Designing a nanobody against a bacterial NTF2 domain-containing protein

The target, a bacterial NTF2 domain-containing protein: MIDFDSAKAACEAYVRCLTESDLEALLDLFADDAAIEDPVGTDWREGKEVLRAFYAEACQGVAKAELTGNPRVAGNEVAFPFNVTAGAPGQQVVINIIDIFKFNEDGKIATMRAFWGPNNMAS

The starting nanobody: EVQLVESGGGLVQPGGSLRLSCAASGFTFSKYVMSWVRQAPGKGLEWIGTIIGEEWALYNPSLKSLVTISRDNSKNTLYLQMNSLRAEDTATYYCAAKKDWGLNFYTLNFDYWGQGTTVTVSS

Backbone model:
Amino acid sequence: MIDFDSAKAACEAYVRCLTESDLEALLDLFADDAAIEDPVGTDWREGKEVLRAFYAEACQGVAKAELTGNPRVAGNEVAFPFNVTAGAPGQQVVINIIDIFKFNEDGKIATMRAFWGPNNMAS
Amino acid sequence: EVQLVESGGGLVQPGGSLRLSCAASGFTFSKYVMSWVRQAPGKGLEWIGTIIGEEWALYNPSLKSLVTISRDNSKNTLYLQMNSLRAEDTATYYCAAKKDWGLNFYTLNFDYWGQGTTVTVSS
Repeated sequence: MIDFDSAKAACEAYVRCLTESDLEALLDLFADDAAIEDPVGTDWREGKEVLRAFYAEACQGVAKAELTGNPRVAGNEVAFPFNVTAGAPGQQVVINIIDIFKFNEDGKIATMRAFWGPNNMAS
Repeated sequence: EVQLVESGGGLVQPGGSLRLSCAASGFTFSKYVMSWVRQAPGKGLEWIGTIIGEEWALYNPSLKSLVTISRDNSKNTLYLQMNSLRAEDTATYYCAAKKDWGLNFYTLNFDYWGQGTTVTVSS
């Protein structure tokens, strides 16, 4: 079981690392064999080297990521709402996202699922 | 070899409509996210929109009311419908493909690019 403060700290670190393009700190949140489904309904990306490539590119385009509500913790999982502002100035979009992190016994993210789609995107 | 070939460009009067096509070959079309991007003379690239599968399209919010993206996976073809065209819509229009997508779809780092088709909106 993960405690609330630890889960919340992981959510805060995730959005901070995206905003600051702190790729190594971002990857340190994940287990070595972690997998992500982003957005839900697409192929899983598995393993830290695949995640490194994905987040390196994503960080280049993210202007800001910020929590929009309090995280919800149950068992070894946290669900949290956040927004990503992405793209070049004058062409930015805002994506409303809910992520679910599932933690392993070491408190690292083992899986992440990101809920967003066409109805969650605005300028 | 991978090919993306745009067609349907040309001269159109202000207020008119135009439908562009992009024929794809050399890869598994249905597994790729497809995008339209344009470049007006003397300007940078502008992301128009991205379609995932046949029903899930994301649009640049500034263009959303003017364009519709669709695809036909059985014909390996991407479409862009443009309406109420204005002189500022004069540009070269490119289709592009990306396999690894999610938060990075708007970074314009595509695996494959078409050669472009030119649209001129002029009276």

The site includes target helix residues F54 and E57, hydrophobic strand residues V93 and I95, and loops carrying R45, W116 and M121. Numbering is sequential along each chain, and substitutions are always in the binder. Every structure and outcome here is computed rather than measured. The starting nanobody is our first working design, the standard for comparison.

What happens with K to R at position 98, D to R at 100, G to R at 102 and Y to E at 106, all in CDR3?

Prediction: Binding is predicted to be much weaker. No reliable pose emerges. Binder D100 had paired with target R45, so arginine there may be repelled.

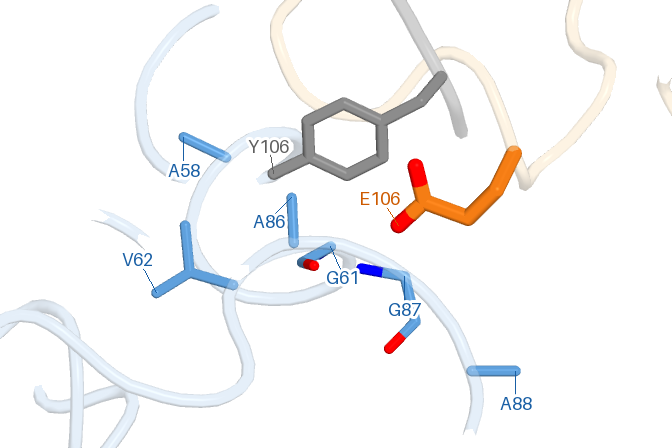
Y to E at position 106 near target G61 and A86, with the old side chain gray, the new orange and target residues blue. Only one of the repeated predictions is pictured each time, with dashes for its possible hydrogen bonds; some don't hold up in repeat predictions, and the text doesn't count them.

What about Y to T at position 106 and N to I at 109?

Prediction: Predicted binding is about the same. Threonine trades packing on target G61 and A86 for a hydrogen bond to the G87 backbone. Isoleucine still touches target E57 but cannot hydrogen-bond through its side chain.

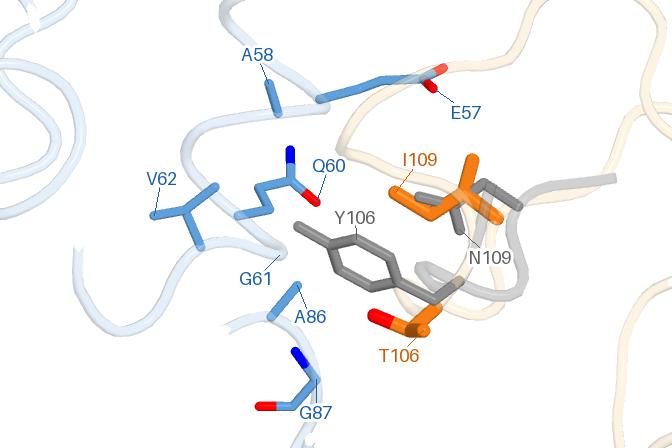
Y to T at position 106 and N to I at 109, near target E57 and G87.

How does a design fare with W to Y at position 101, L to V at 103, Y to H at 106 and T to Q at 107?

Prediction: It has weaker predicted binding. Position 101 stops resting against target P39 and T42, and 107 loses its hydrogen bond to target E57. These losses may outweigh the valine's new packing and the histidine's bonds to the target backbone.

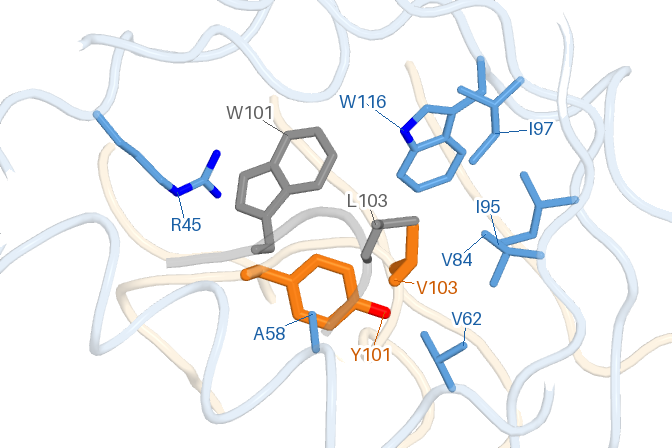
L to V at position 103 and W to Y at 101, near target R45, V84 and I95.

What follows from W to E at position 56 in CDR2, with G to L at 102, Y to L at 106 and N to P at 109?

Prediction: Predicted binding is far weaker. The placement is too uncertain to read contacts from. Tryptophan had covered target W116, G117 and P118, a surface probably ill suited to glutamate.

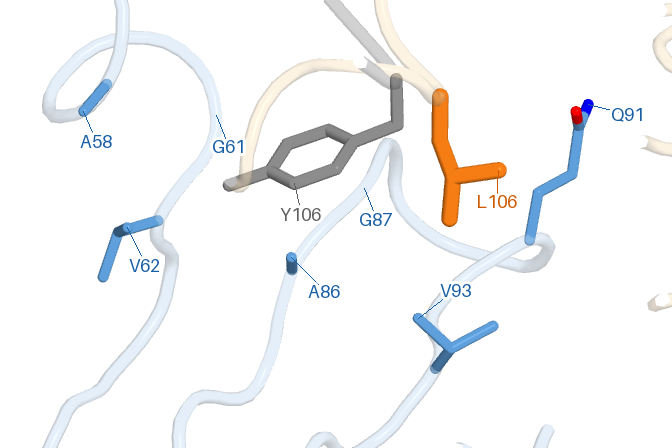
Y to L at position 106, near target G61 and A86.

And L to K at position 58, Y to R at 59, N to D at 104 and Y to G at 106?

Prediction: Much weaker binding is expected. Without a dependable pose we can only infer why: lysine brings charge to where leucine met target W116, P118 and M121, and aspartate may repel target E57.

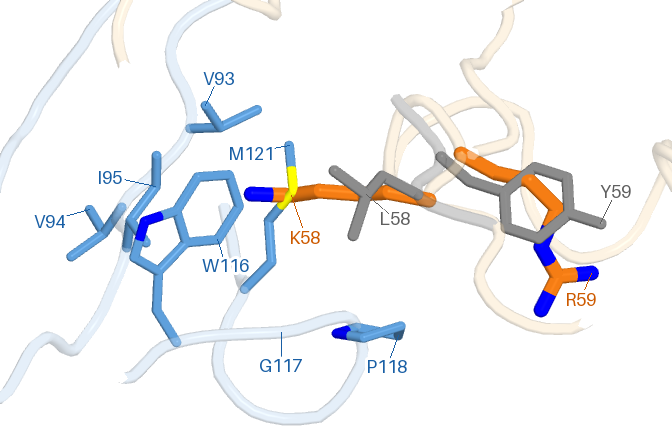
L to K at position 58 and Y to R at 59, laid onto the earlier pose near target W116 and M121.

What comes of A to K at position 57, W to P at 101, G to A at 102 and F to N at 105?

Prediction: Predicted binding weakens. Phenylalanine had lain against target I95, W116 and M121, whereas the polar asparagine finds no lasting partner. Packing on target P39 and the salt bridge to R45 also go, so the blame may be shared.

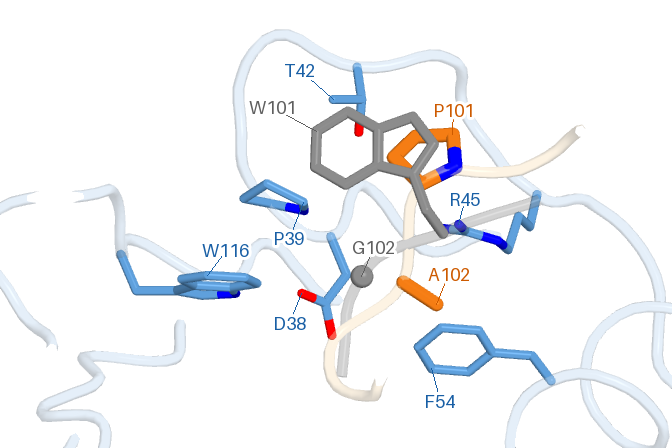
W to P at position 101 and G to A at 102, near target P39, T42 and F54.

What do we get from D to E at position 100 and N to A at 104?

Prediction: Predicted binding hardly changes. Glutamate sits near the like-charged target E57 instead of pairing with R45, and alanine touches E57 without asparagine's hydrogen bond. Neither lost interaction appears essential here.

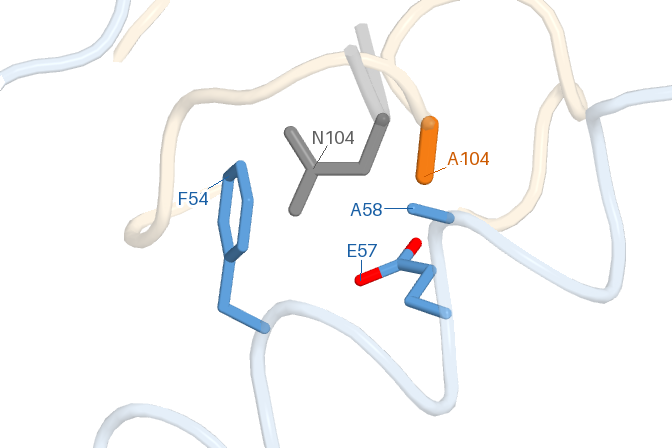
N to A at position 104, near target F54 and E57.

Where do L to N at position 58, K to Y at 98, N to Y at 104 and N to D at 109 lead?

Prediction: This design has far weaker predicted binding. It settles into no trustworthy pose, so only the old contacts offer clues. Tyrosine at 98 cannot form lysine's salt bridge to target E57, and aspartate at 109 may repel that same residue, to which asparagine had hydrogen-bonded. Tyrosine at 104 may crowd target F54 and E57, while the polar asparagine at 58 probably suits target W116, P118 and M121 less well than leucine.

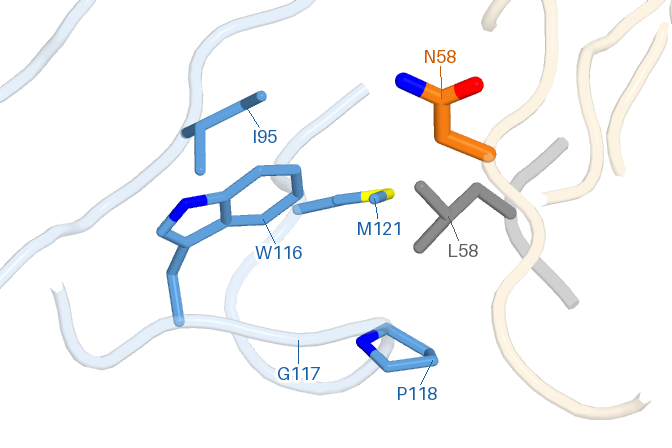
L to N at position 58, near target W116, P118 and M121.

What about K to N at position 98 with G to V at 102?

Prediction: Modelled binding stays roughly level. The lysine's salt bridge to target E57 disappears, while valine settles against target F54 and E57, perhaps compensating.

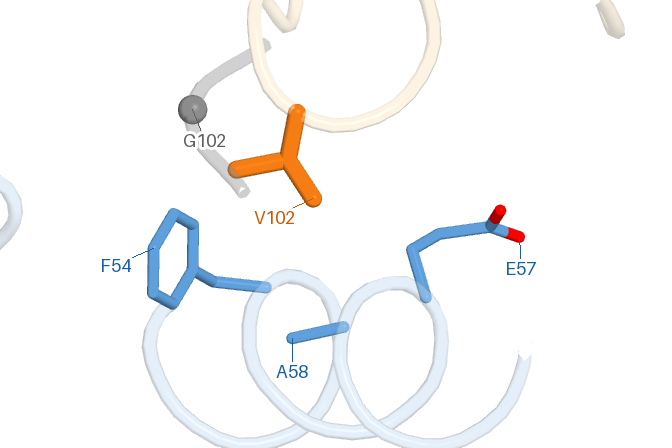
G to V at position 102 near target F54 and E57, with the old binder laid onto the new pose.

What happens with N to A at position 104, Y to F at 106, T to S at 107 and N to R at 109?

Prediction: Predicted binding is stronger, and this becomes the working design. Tyrosine had touched target G61 and A86; phenylalanine reaches A86, V93, I95 and W116. Without a hydroxyl, the ring plausibly enters this hydrophobic patch more easily, though its effect is not isolated. Alanine keeps the packing on target F54 and E57, serine keeps the hydrogen bond to E57, and arginine bonds to Q60 instead of E57.

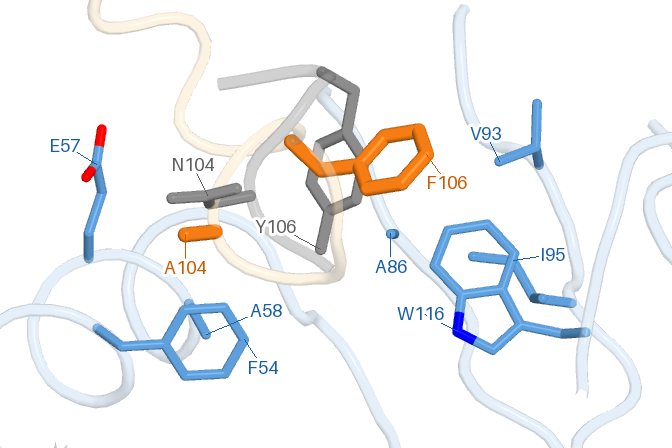
Y to F at position 106 and N to A at 104, near target F54, V93, I95 and W116.

How about D to W at position 100, L to F at 103, F to Y at 106 and S to N at 107?

Prediction: The design has weaker predicted binding. The pose shifts, and position 106 leaves target I95 and W116 for M121, consistent with a cost for burying the hydroxyl. Position 107 also swaps its bond with target E57 for one to the Q60 backbone. Broader packing at 103 apparently does not make up the difference.

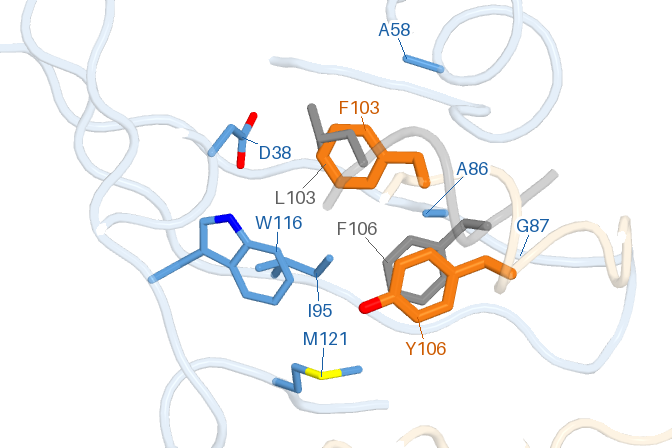
L to F at position 103 and F to Y at 106, near target A58, I95 and W116.

What do D to G at position 100 and F to M at 106 bring?

Prediction: Weaker binding is predicted. Methionine is hydrophobic, yet it too loses target I95 and W116 as the pose moves, suggesting that shape matters. Glycine may also loosen the loop.

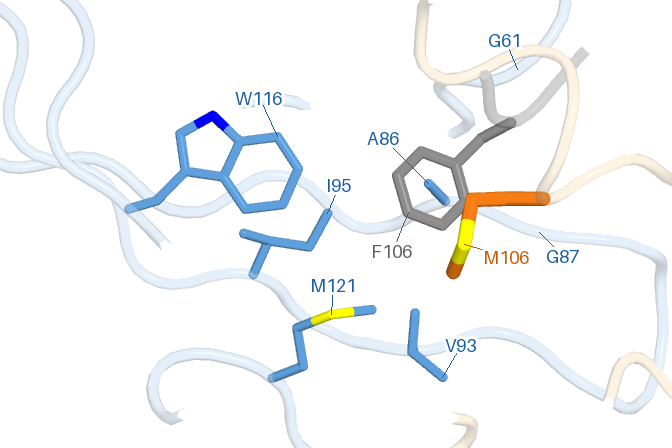
F to M at position 106, near target V93, I95 and M121.

And A to L at position 104 with F to T at 106?

Prediction: Predicted binding is far weaker. Leucine loses target F54, and threonine retains only target A86. Threonine seemed tolerable in place of tyrosine, but here it may forfeit more, because phenylalanine reached further across the patch.

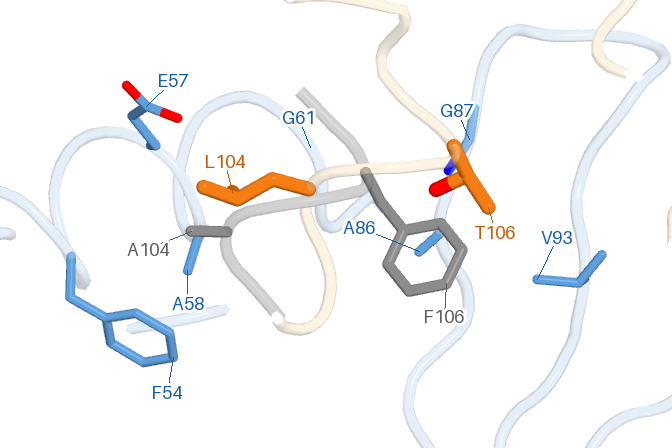
F to T at position 106 and A to L at 104, near target F54, A86 and V93.

What is the effect of W to I at position 56 and D to E at 100?

Prediction: Computed binding is essentially unchanged. Isoleucine leans on target P118 as tryptophan did. Glutamate gains a salt bridge to target R45 but approaches the like-charged D43, and the effects may cancel.

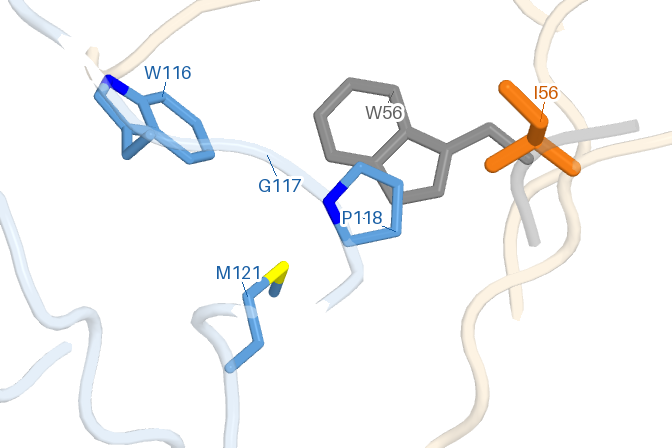
W to I at position 56, near target P118.

What if D to E at position 100 comes with L to Y at 58?

Prediction: Predicted binding grows stronger, and both substitutions enter the working design. Leucine was touching only target M121, while tyrosine spreads over W116, G117, P118 and M121. Glutamate pairs with target R45, which aspartate only grazed. Earlier designs with that glutamate were neutral, so the ring is the likelier contributor, although neither is tested alone.

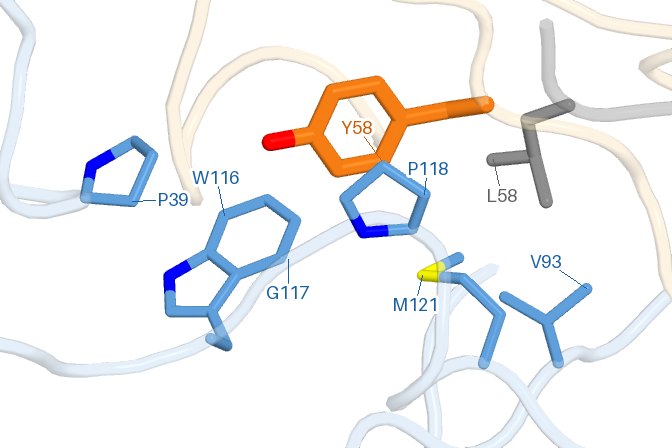
L to Y at position 58, near target W116, P118 and M121.

How does a design fare with V to P at position 33 in CDR1, A to E at 57, L to I at 103 and R to N at 109?

Prediction: Its predicted binding is stronger, and all four are carried forward. Isoleucine keeps target L18 and A58 and exchanges V62 and V84 for F54, perhaps a closer fit against the helix. Asparagine preserves the hydrogen bond to target Q60. Positions 33 and 57 make little or no contact, so the interface does not explain any part they play.

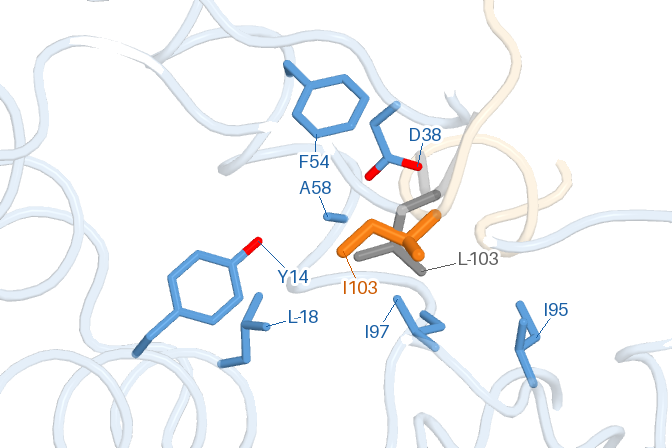
L to I at position 103, near target L18, F54 and A58.

What about E to I at position 57, Y to L at 58, A to P at 104 and L to G at 108?

Prediction: Binding is predicted to be much weaker. Leucine at 58 gives up target W116 and G117, and binder I103 loses target L18. Proline keeps alanine's contacts and position 108 has no steady ones, but proline and glycine may disturb the shape of CDR3.

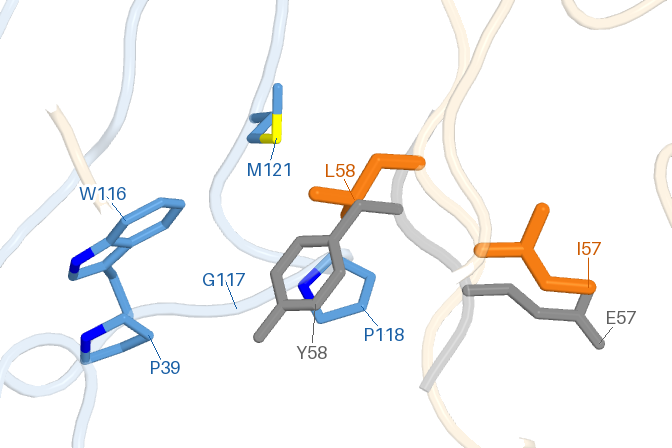
Y to L at position 58 and E to I at 57, near target W116 and P118.

The working design therefore stands as the best overall, with far stronger predicted binding than the start: EVQLVESGGGLVQPGGSLRLSCAASGFTFSKYPMSWVRQAPGKGLEWIGTIIGEEWEYYNPSLKSLVTISRDNSKNTLYLQMNSLRAEDTATYYCAAKKEWGIAFFSLNFDYWGQGTTVTVSS

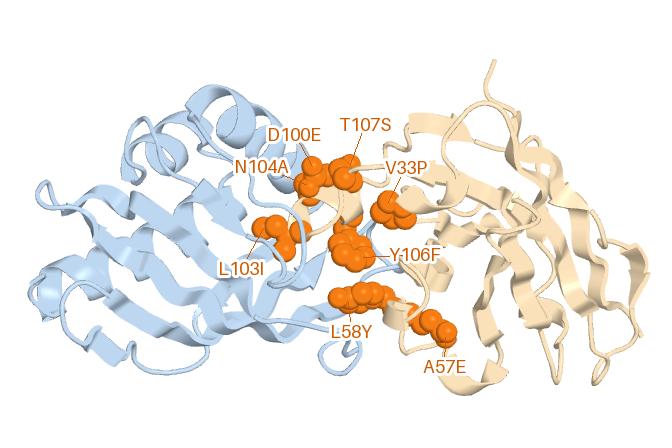
The final complex, with the target pale blue, the binder pale orange and side chains that differ from the start as orange spheres.

What does this target want from a binder? The predictions favor well-fitted hydrophobic side chains: phenylalanine at 106 against target A86, V93 and I95, tyrosine at 58 across the target loop from W116 to M121, and isoleucine at 103 with a small alanine at 104 beside target F54 and A58. Binder W101 covers target P39 and W116, while binder framework residues W47 and P61 meet target M121.

Around this core, they favor complementary polar groups: binder K98 and S107 with target E57, binder E100 with target R45, and binder N109 with target Q60. Some polar links can go at little predicted cost. Designs fare poorly when they put charge on the hydrophobic patches, set arginine at 100 or aspartate at 104 or 109, or give up the rings of binder Y58, W101, F105 or F106. Because the substitutions come in groups, each of these preferences remains an inference.